# Refining a minibinder against a Bacteroidota PepSY-like protein

The target was a beta-lactamase-inhibitor-like, PepSY-like domain-containing protein from Bacteroidota. Its binding site included the strand A95–I97, the adjoining S98–Q103 stretch, and the helical, loop and strand segments from R115 to R132.

Target sequence: MQFKLTLLALFAVSISFGQNLKTFTVTMHPDSLPWLSVKKQKAYNTGEAATVKEELDFAIIPTPSGKSVTTEWFNMKATNEKVPAHLTGTATKIAAISFDNDQFTKCKTVADLKRMTGYLTTNSLANFAVIRNSPDYYQRCFIIESTDGKRGLLFVTEMGNGTLKVEAKTE

Starting minibinder: MKKKIIVIRKKPPSPVDDAIKEAKRVLREKGEDPEEASVEFFVDPETNKIVMVRVEDKDYIIDVKEED

Predicted structure:
């Protein structure tokens, strides 16, 4: 009896510590796969997105910015007219953060994510974010936070022709 | 393109929150929606602390006093 209780207590403590983040990788493209659901761990085309709308988190949209084109990320509550009003989804917040590949790779557990992002509150995040090409920043990371307070990181790599590789680590 | 550097000084714990509040106030004064503004956090890789916040084209430097 007492030995079994001690073992269960140690097991419960182990489960609480070091819980691994959920991980997935998707390809996105503003023309062919512009919709992301974090919960479904999948990118969608526009026809598919109509069937998943309550769990859609983000749209990516190529937008002219002066003399260049950027890929802009909008959550489904953004007021930008490029996010179709008939598609609904989550209010998951987003912001760019300058974590490099090494920092992203080292983020493996829920505790890691909380340590790395714990300085931020929900009010620090927005409905919109953008990754811009820069000599100083060749890969960029987003922090995301859903309405239930769960966080994640999206590490975005441009693969050419507007194609994005999106690596996600989420609670 | 002209950058404005705004130094935020406040007693702990939330100078990042103060920078965001100031940026949102500035955007609202210009008639812009803060929820539609780009936000970027710049982290010192050695300390893992935020040292600057960029909101649109303005940089807010985080100057945290560690006297406590």
């Amino acid at each position: 009896m007492q030995f079994k209780l001690t073992l269960l207590a140690l097991f419960a403590v182990s489960i609480s510590f070091g819980q691994n983040l959920k991980t997935f990788t998707v390809t996105m493209h503003p023309d062919s796969l512009p919709w992301l659901s974090v919960k479904k761990q999948k990118a969608y085309n526009t026809g598919e997105a109509a069937t998943v709308k309550e769990e859609l988190d983000f749209a990516i949209i190529p937008t002219p910015s002066g003399k260049s084109v950027t890929t802009e990320w909008f959550n489904m509550k953004a007021t930008n007219e490029k996010v179709p009003a008939h598609l609904t989804g989550t209010a998951t917040k987003i912001a760019a953060i300058s974590f490099d590949n090494d920092q992203f790779t080292k983020c493996k557990t829920v505790a890691d994510l909380k340590r790395m992002t714990g300085y931020l509150t929900t009010n620090s995040l927005a409905n919109f974010a953008v990754i811009r090409n820069s000599p100083d920043y060749y890969q960029r990371c987003f922090i995301i936070e859903s309405t239930d307070g769960k966080r994640g990181l999206l590490f975005v790599t441009e693969m050419g022709n507007g194609t994005l590789k999106v690596e996600a680590k989420t609670e | 393109m002209k950058k404005k550097i705004i130094v935020i000084r406040k007693k702990p714990p939330s100078p990042v929150d103060d920078a965001i509040k100031e940026a949102k106030r500035v955007l609202r004064e210009k008639g812009e929606d803060p929820e539609e503004a780009s936000v970027e956090f710049f982290v010192d890789p050695e300390t893992n602390k935020i040292v600057m916040v960029r909101v649109e084209d303005k940089d807010y430097i985080i100057d945290v006093k560690e006297e406590d």

All structures and binding effects here were computed, and none was tested experimentally. Each candidate was compared with its parent, the best design up to that point. Replaced residues always belong to the binder.

## I20K and S38E

The starting design had no reliable binding pose, so neither I20 in the helix nor S38 in the second strand had known partners. For the I20K/S38E variant, we expected weaker binding than the parent's. Its placement was also uncertain, leaving no contacts to explain the result.

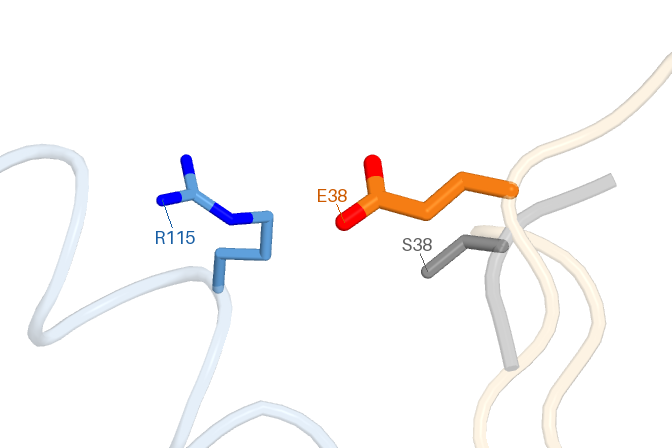
S38E near target R115, with the old side chain gray, the new one orange and target residues blue. These views use one predicted model apiece and draw its polar contacts as dashes; the text counts only contacts that most of the models share.

## I20P and E35P

Prolines replaced I20 and loop residue E35, both without assignable contacts. Applied to the parent, the pair was predicted to disfavor binding. No dependable pose emerged. Proline lacks a backbone NH and may have disturbed the helix.

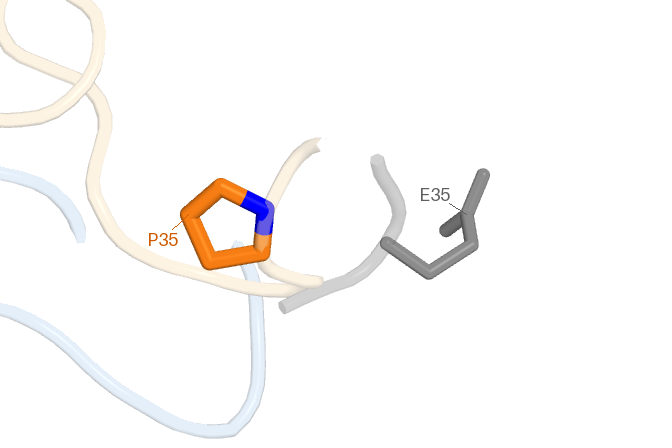
E35P, with no target residue near enough to draw.

## E40Y and P45K

E40 lay in the second strand and P45 in the following loop, neither with established partners. With E40Y and P45K, the candidate was predicted to outperform the parent, and it took its place.

A defined complex appeared. Y40 rested against target A96, I97 and S98, while K45 formed a salt bridge with target D100 and touched Q103. Added strand contact and charge pairing could both have helped.

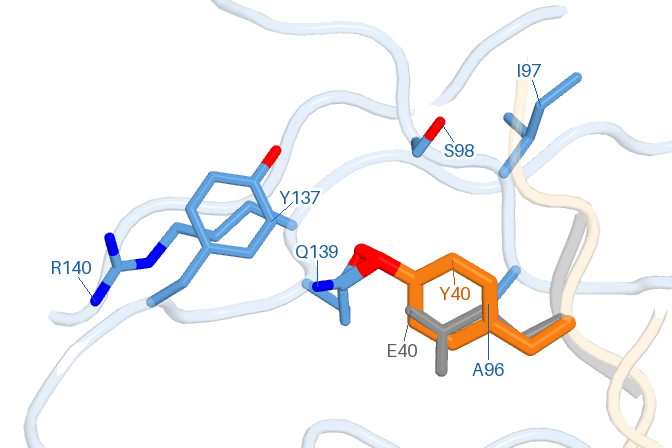
E40Y beside target A96, I97 and S98.

## E36Q and K45P

Loop residue E36 touched target A78 and hydrogen-bonded to the T79 backbone, while K45 paired with D100. Our calculations indicated that E36Q with K45P disfavored complex formation. The pose became uncertain, perhaps because both ends of the strand lost a charged anchor.

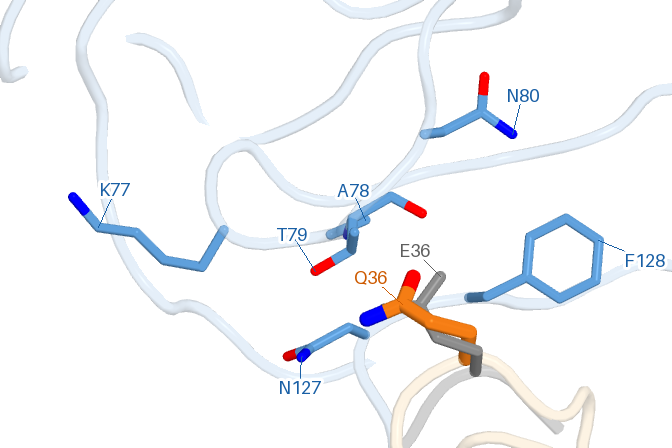
E36Q near target A78 and T79.

## E35L and F41I

E35 had a salt bridge with target K93 and a backbone hydrogen bond with N127. In the second strand, F41 contacted target A95, I97, L120, S124 and L125, and its backbone bonded to A96 and S98. For the E35L/F41I variant, we expected much weaker binding. It could not be placed reliably. Isoleucine may have been too small for the ring's space, although the salt bridge went too.

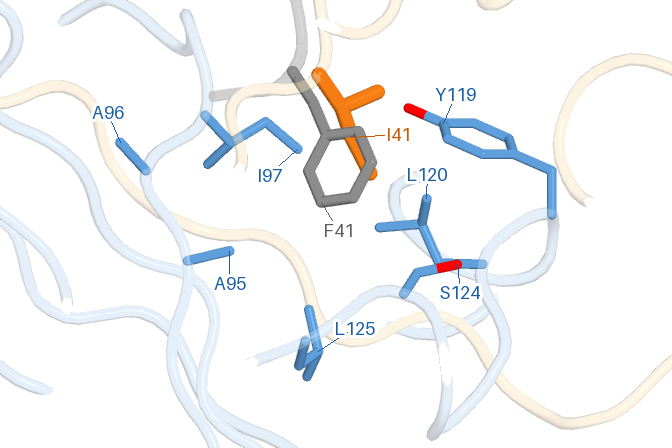
F41I among target A95, I97, L120 and S124.

## E35H and Y40E

E35 still engaged target K93 and N127, and Y40 covered A96–S98. Applied together, E35H and Y40E were predicted to favor binding, and both were kept.

H35 retained only the N127 backbone bond. The restored E40 touched A96 and formed a salt bridge with target R132, which may have offset the lost K93 pairing. Binder S38 gained contact with target V130, while F41 left L125. The tyrosine was evidently dispensable.

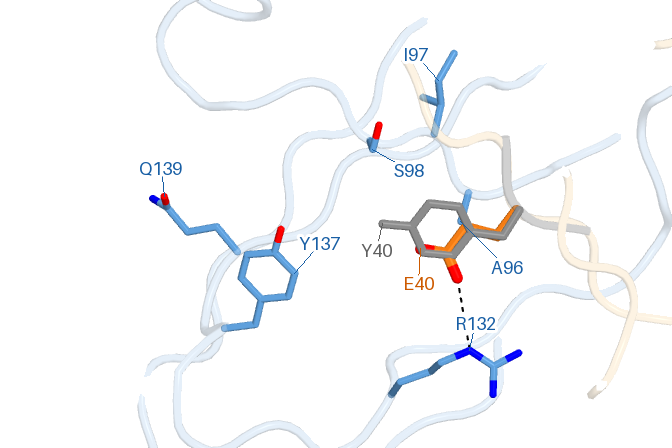
Y40E near target A96 and R132.

## V16P and H35E

V16, just before the helix, only grazed target L120 and S124, and H35 bonded to the N127 backbone. With V16P and H35E, the parent was predicted to remain by far the better binder.

P16 met target Y119, E35 recovered K93, and S38 bonded to the V130 backbone. However, binder V39 lost its contact with A95, E40 with R132, and K45 with Q103. Those losses may have outweighed the recovered salt bridge.

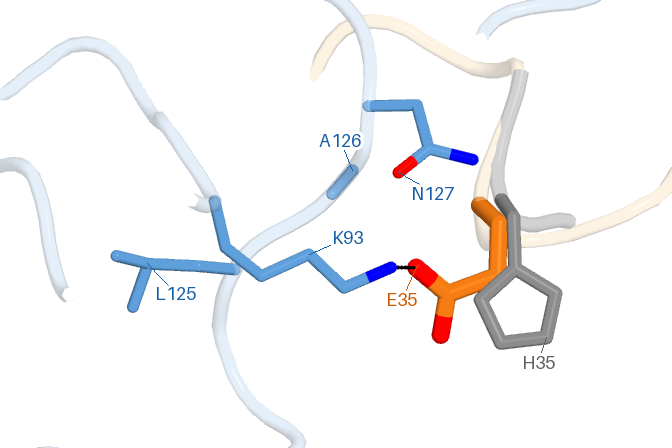
H35E near target K93 and N127.

## V16P and D57H

V16 again lay lightly against target L120 and S124, while third-strand D57 had no lasting contact. Our calculations indicated that V16P with D57H favored complex formation, making this candidate the parent.

P16 settled against L120, and H57 found no steady partner. Salt bridges appeared from binder K45 to target D102 and from binder E56 to target R132. E36 added a hydrogen bond to T79 but left A78, and binder K24 and H35 lost their bonds to the N123 and N127 backbones. Proline may have steadied the loop, but its opposite outcomes in two pairings prevented crediting it alone.

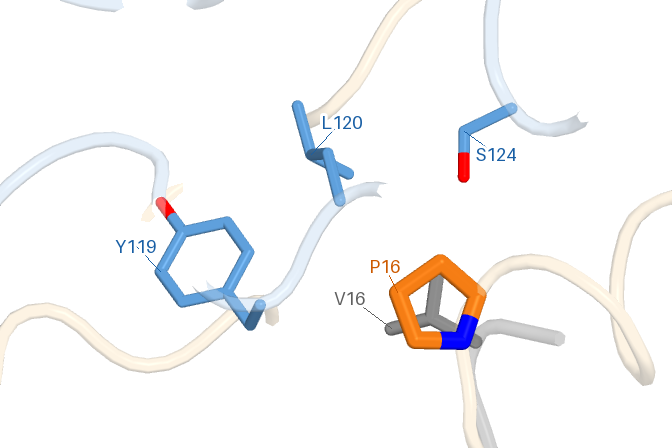
V16P beside target Y119, L120 and S124.

## E36L and F41Q

E36 hydrogen-bonded to the side chain and backbone of target T79, and F41 sat among A95, I97, L120 and S124. For the E36L/F41Q variant, we expected far weaker binding. No trustworthy pose remained. Leucine's side chain cannot hydrogen-bond, and polar glutamine probably suited the largely nonpolar patch poorly.

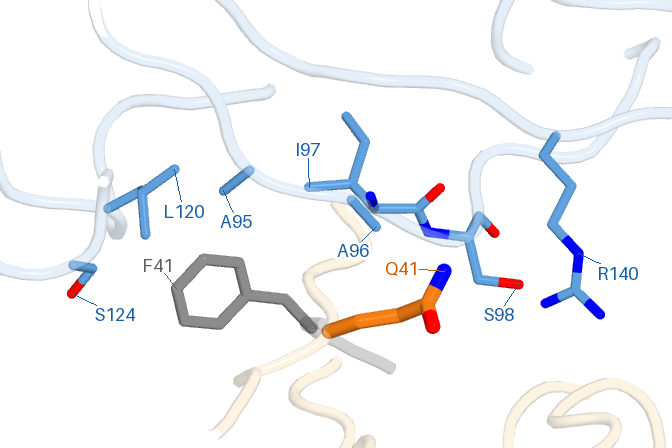
F41Q among target A95, I97, L120 and S124.

## E40L and F41T

In this parent, E40 touched target A96 and paired with R140, and F41 occupied its usual patch. Applied to the parent, E40L and F41T were predicted to disfavor binding strongly.

The binder shifted. L40 touched A96 and I97 but had no salt bridge, and binder V43 left I97. T41 kept the backbone bonds to A96 and S98, but its side chain now contacted and hydrogen-bonded to target Y119. Strand pairing apparently could not make up for the lost ring and charge.

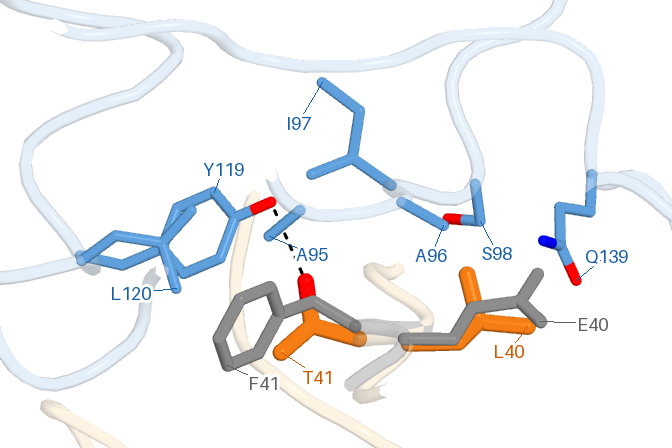
F41T and E40L near target A96, I97, S98 and Y119.

## E36W and V43K

E36 bonded to target T79, while second-strand V43 touched I97 and F99 and made a backbone hydrogen bond to S98. With E36W and V43K, the parent was predicted to stay well ahead as a binder. The candidate lacked a credible pose, possibly because a bulky ring displaced a polar contact and a charge faced hydrophobic neighbors.

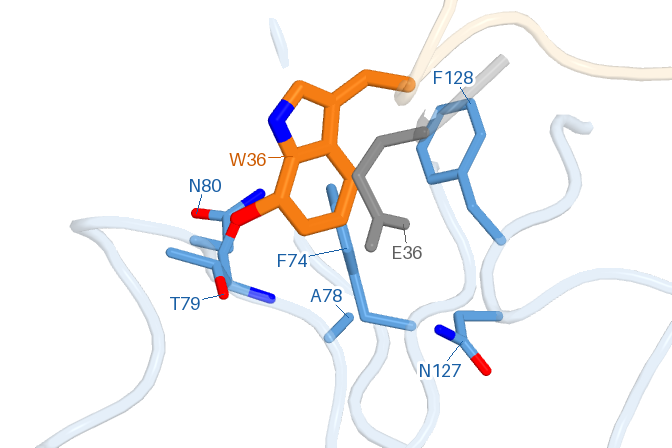
E36W near target A78, T79 and F128.

## K45P and K58I

K45 bridged target D100 and D102 and touched Q103, whereas loop residue K58 had no steady partner. Our calculations indicated that K45P with K58I strongly disfavored complex formation. P45 merely brushed D100 and Q103, and I58 made no lasting contact, so the lost salt bridges were the likelier cause.

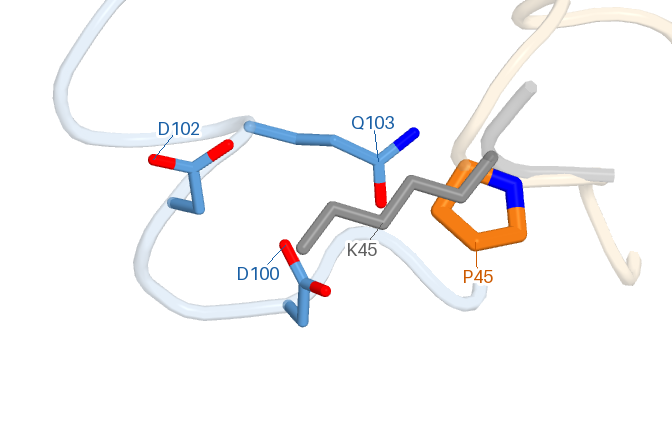
K45P beside target D100, D102 and Q103.

## K45N and E56Y

K45 paired with both target aspartates, and third-strand E56 with R132. For the K45N/E56Y variant, we expected weaker binding. N45 retained only Q103, and Y56 lay against V130 and R132. Binder E36 and N48 gained contacts with target F128 and M116, respectively, but the extra packing seemingly could not replace the charge pairs.

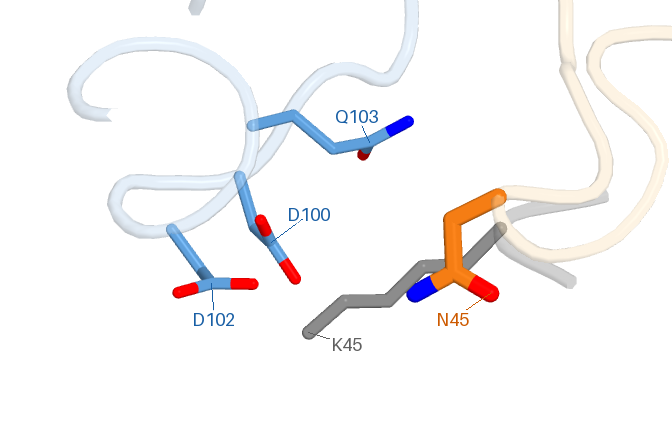
K45N beside target D100, D102 and Q103.

## K45M and E56D

K45 and E56 held the same salt bridges. Applied to the parent, K45M and E56D were predicted to disfavor binding heavily. The pose was no longer dependable. Methionine offers roughly lysine's length without its charge, while the shorter aspartate may have struggled to reach R132.

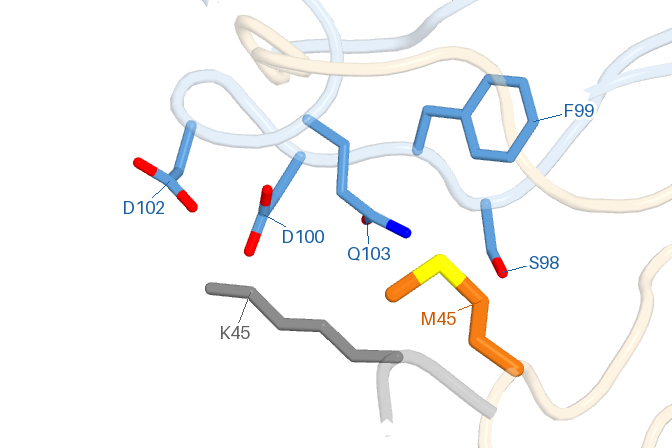
K45M near target D100, D102 and Q103.

## R28K, F42I and K58G

R28 in the helix and K58 had no persistent target contacts, and second-strand F42 only skimmed target S98. With R28K, F42I and K58G, the candidate was predicted to outperform the parent, and all three were carried forward.

I42 sat more firmly against S98, while K28 and G58 had no steady partners. Binder F41 lost contact with I97, and V43 with F99. Beta-branched isoleucine may have supported the strand, but the contacts did not clearly explain the gain.

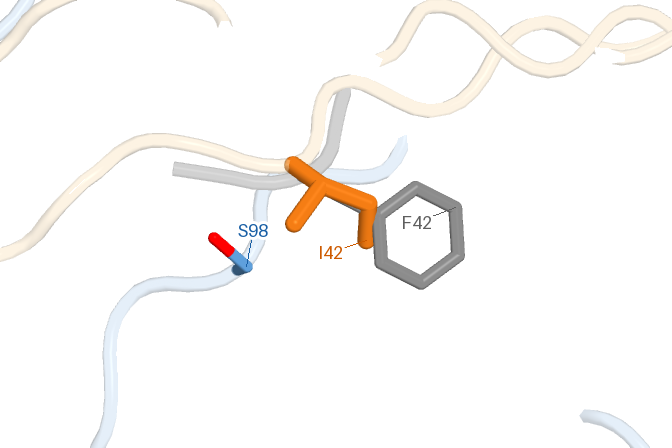
F42I beside target S98.

## I20T and K45D

I20 leaned on target S124, and K45 engaged D100, D102 and Q103. Our calculations indicated that I20T with K45D strongly disfavored complex formation. No reliable pose survived. Aspartate was probably repelled by the acidic pair, and threonine may also have weakened the helix.

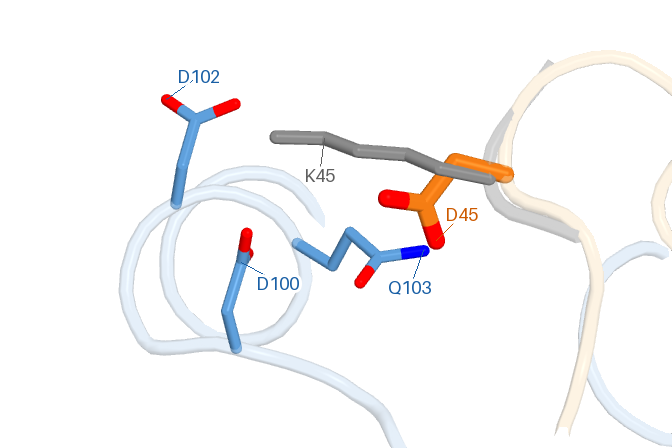
K45D near target D100, D102 and Q103.

## S38F and K45D

S38 nestled against target F128 and A129, while K45 faced the two aspartates. For the S38F/K45D variant, we expected much weaker binding. Placement was again uncertain. Phenylalanine might have crowded the site, but the same outcome in both K45D candidates pointed toward charge reversal.

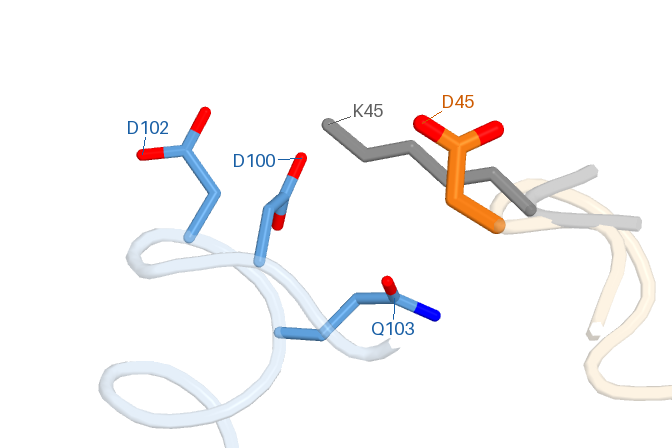
K45D alongside target D100, D102 and Q103.

## The resulting design

The R28K/F42I/K58G candidate was the best overall, with a confidently modeled interface and far better predicted binding than the start. It also carried V16P, E35H, P45K and D57H.

Final sequence: MKKKIIVIRKKPPSPPDDAIKEAKRVLKEKGEDPHEASVEFIVDKETNKIVMVRVEHGDYIIDVKEED

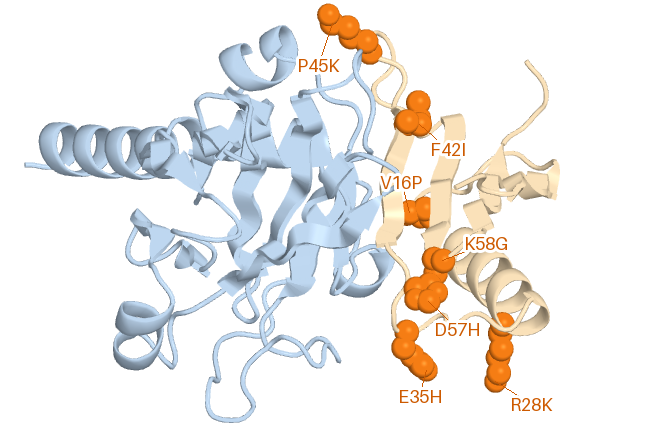
The final complex, with the target pale blue, the binder pale orange and side chains that differ from the start as orange spheres.

## What the target wants from a binder

The predictions favored a binder strand, V39–V43, hydrogen-bonded through its backbone to target A96 and S98. Along it, they favored aromatic F41 against A95, L120 and S124, nonpolar V43 against I97, and I42 beside S98. Small S38 fitted next to F128 and A129, and glutamate suited position 40.

Complementary charges flanked this core: binder K45 faced target D100 and D102, and binder E56 faced target R132, although binder R54 left a like charge near that arginine. Binder E36 rested against target T79, while P15, P16, D17 and I20 covered the L120–S124 region, with D17 hydrogen-bonding to T121 and S124.

The predictions argued against neutral or acidic residues at 45, smaller or polar residues at 41, a charge at 43, and giving up glutamate at 36 or 56. Because every replacement came with at least one other, these preferences remain inferences, best supported at positions 41 and 45.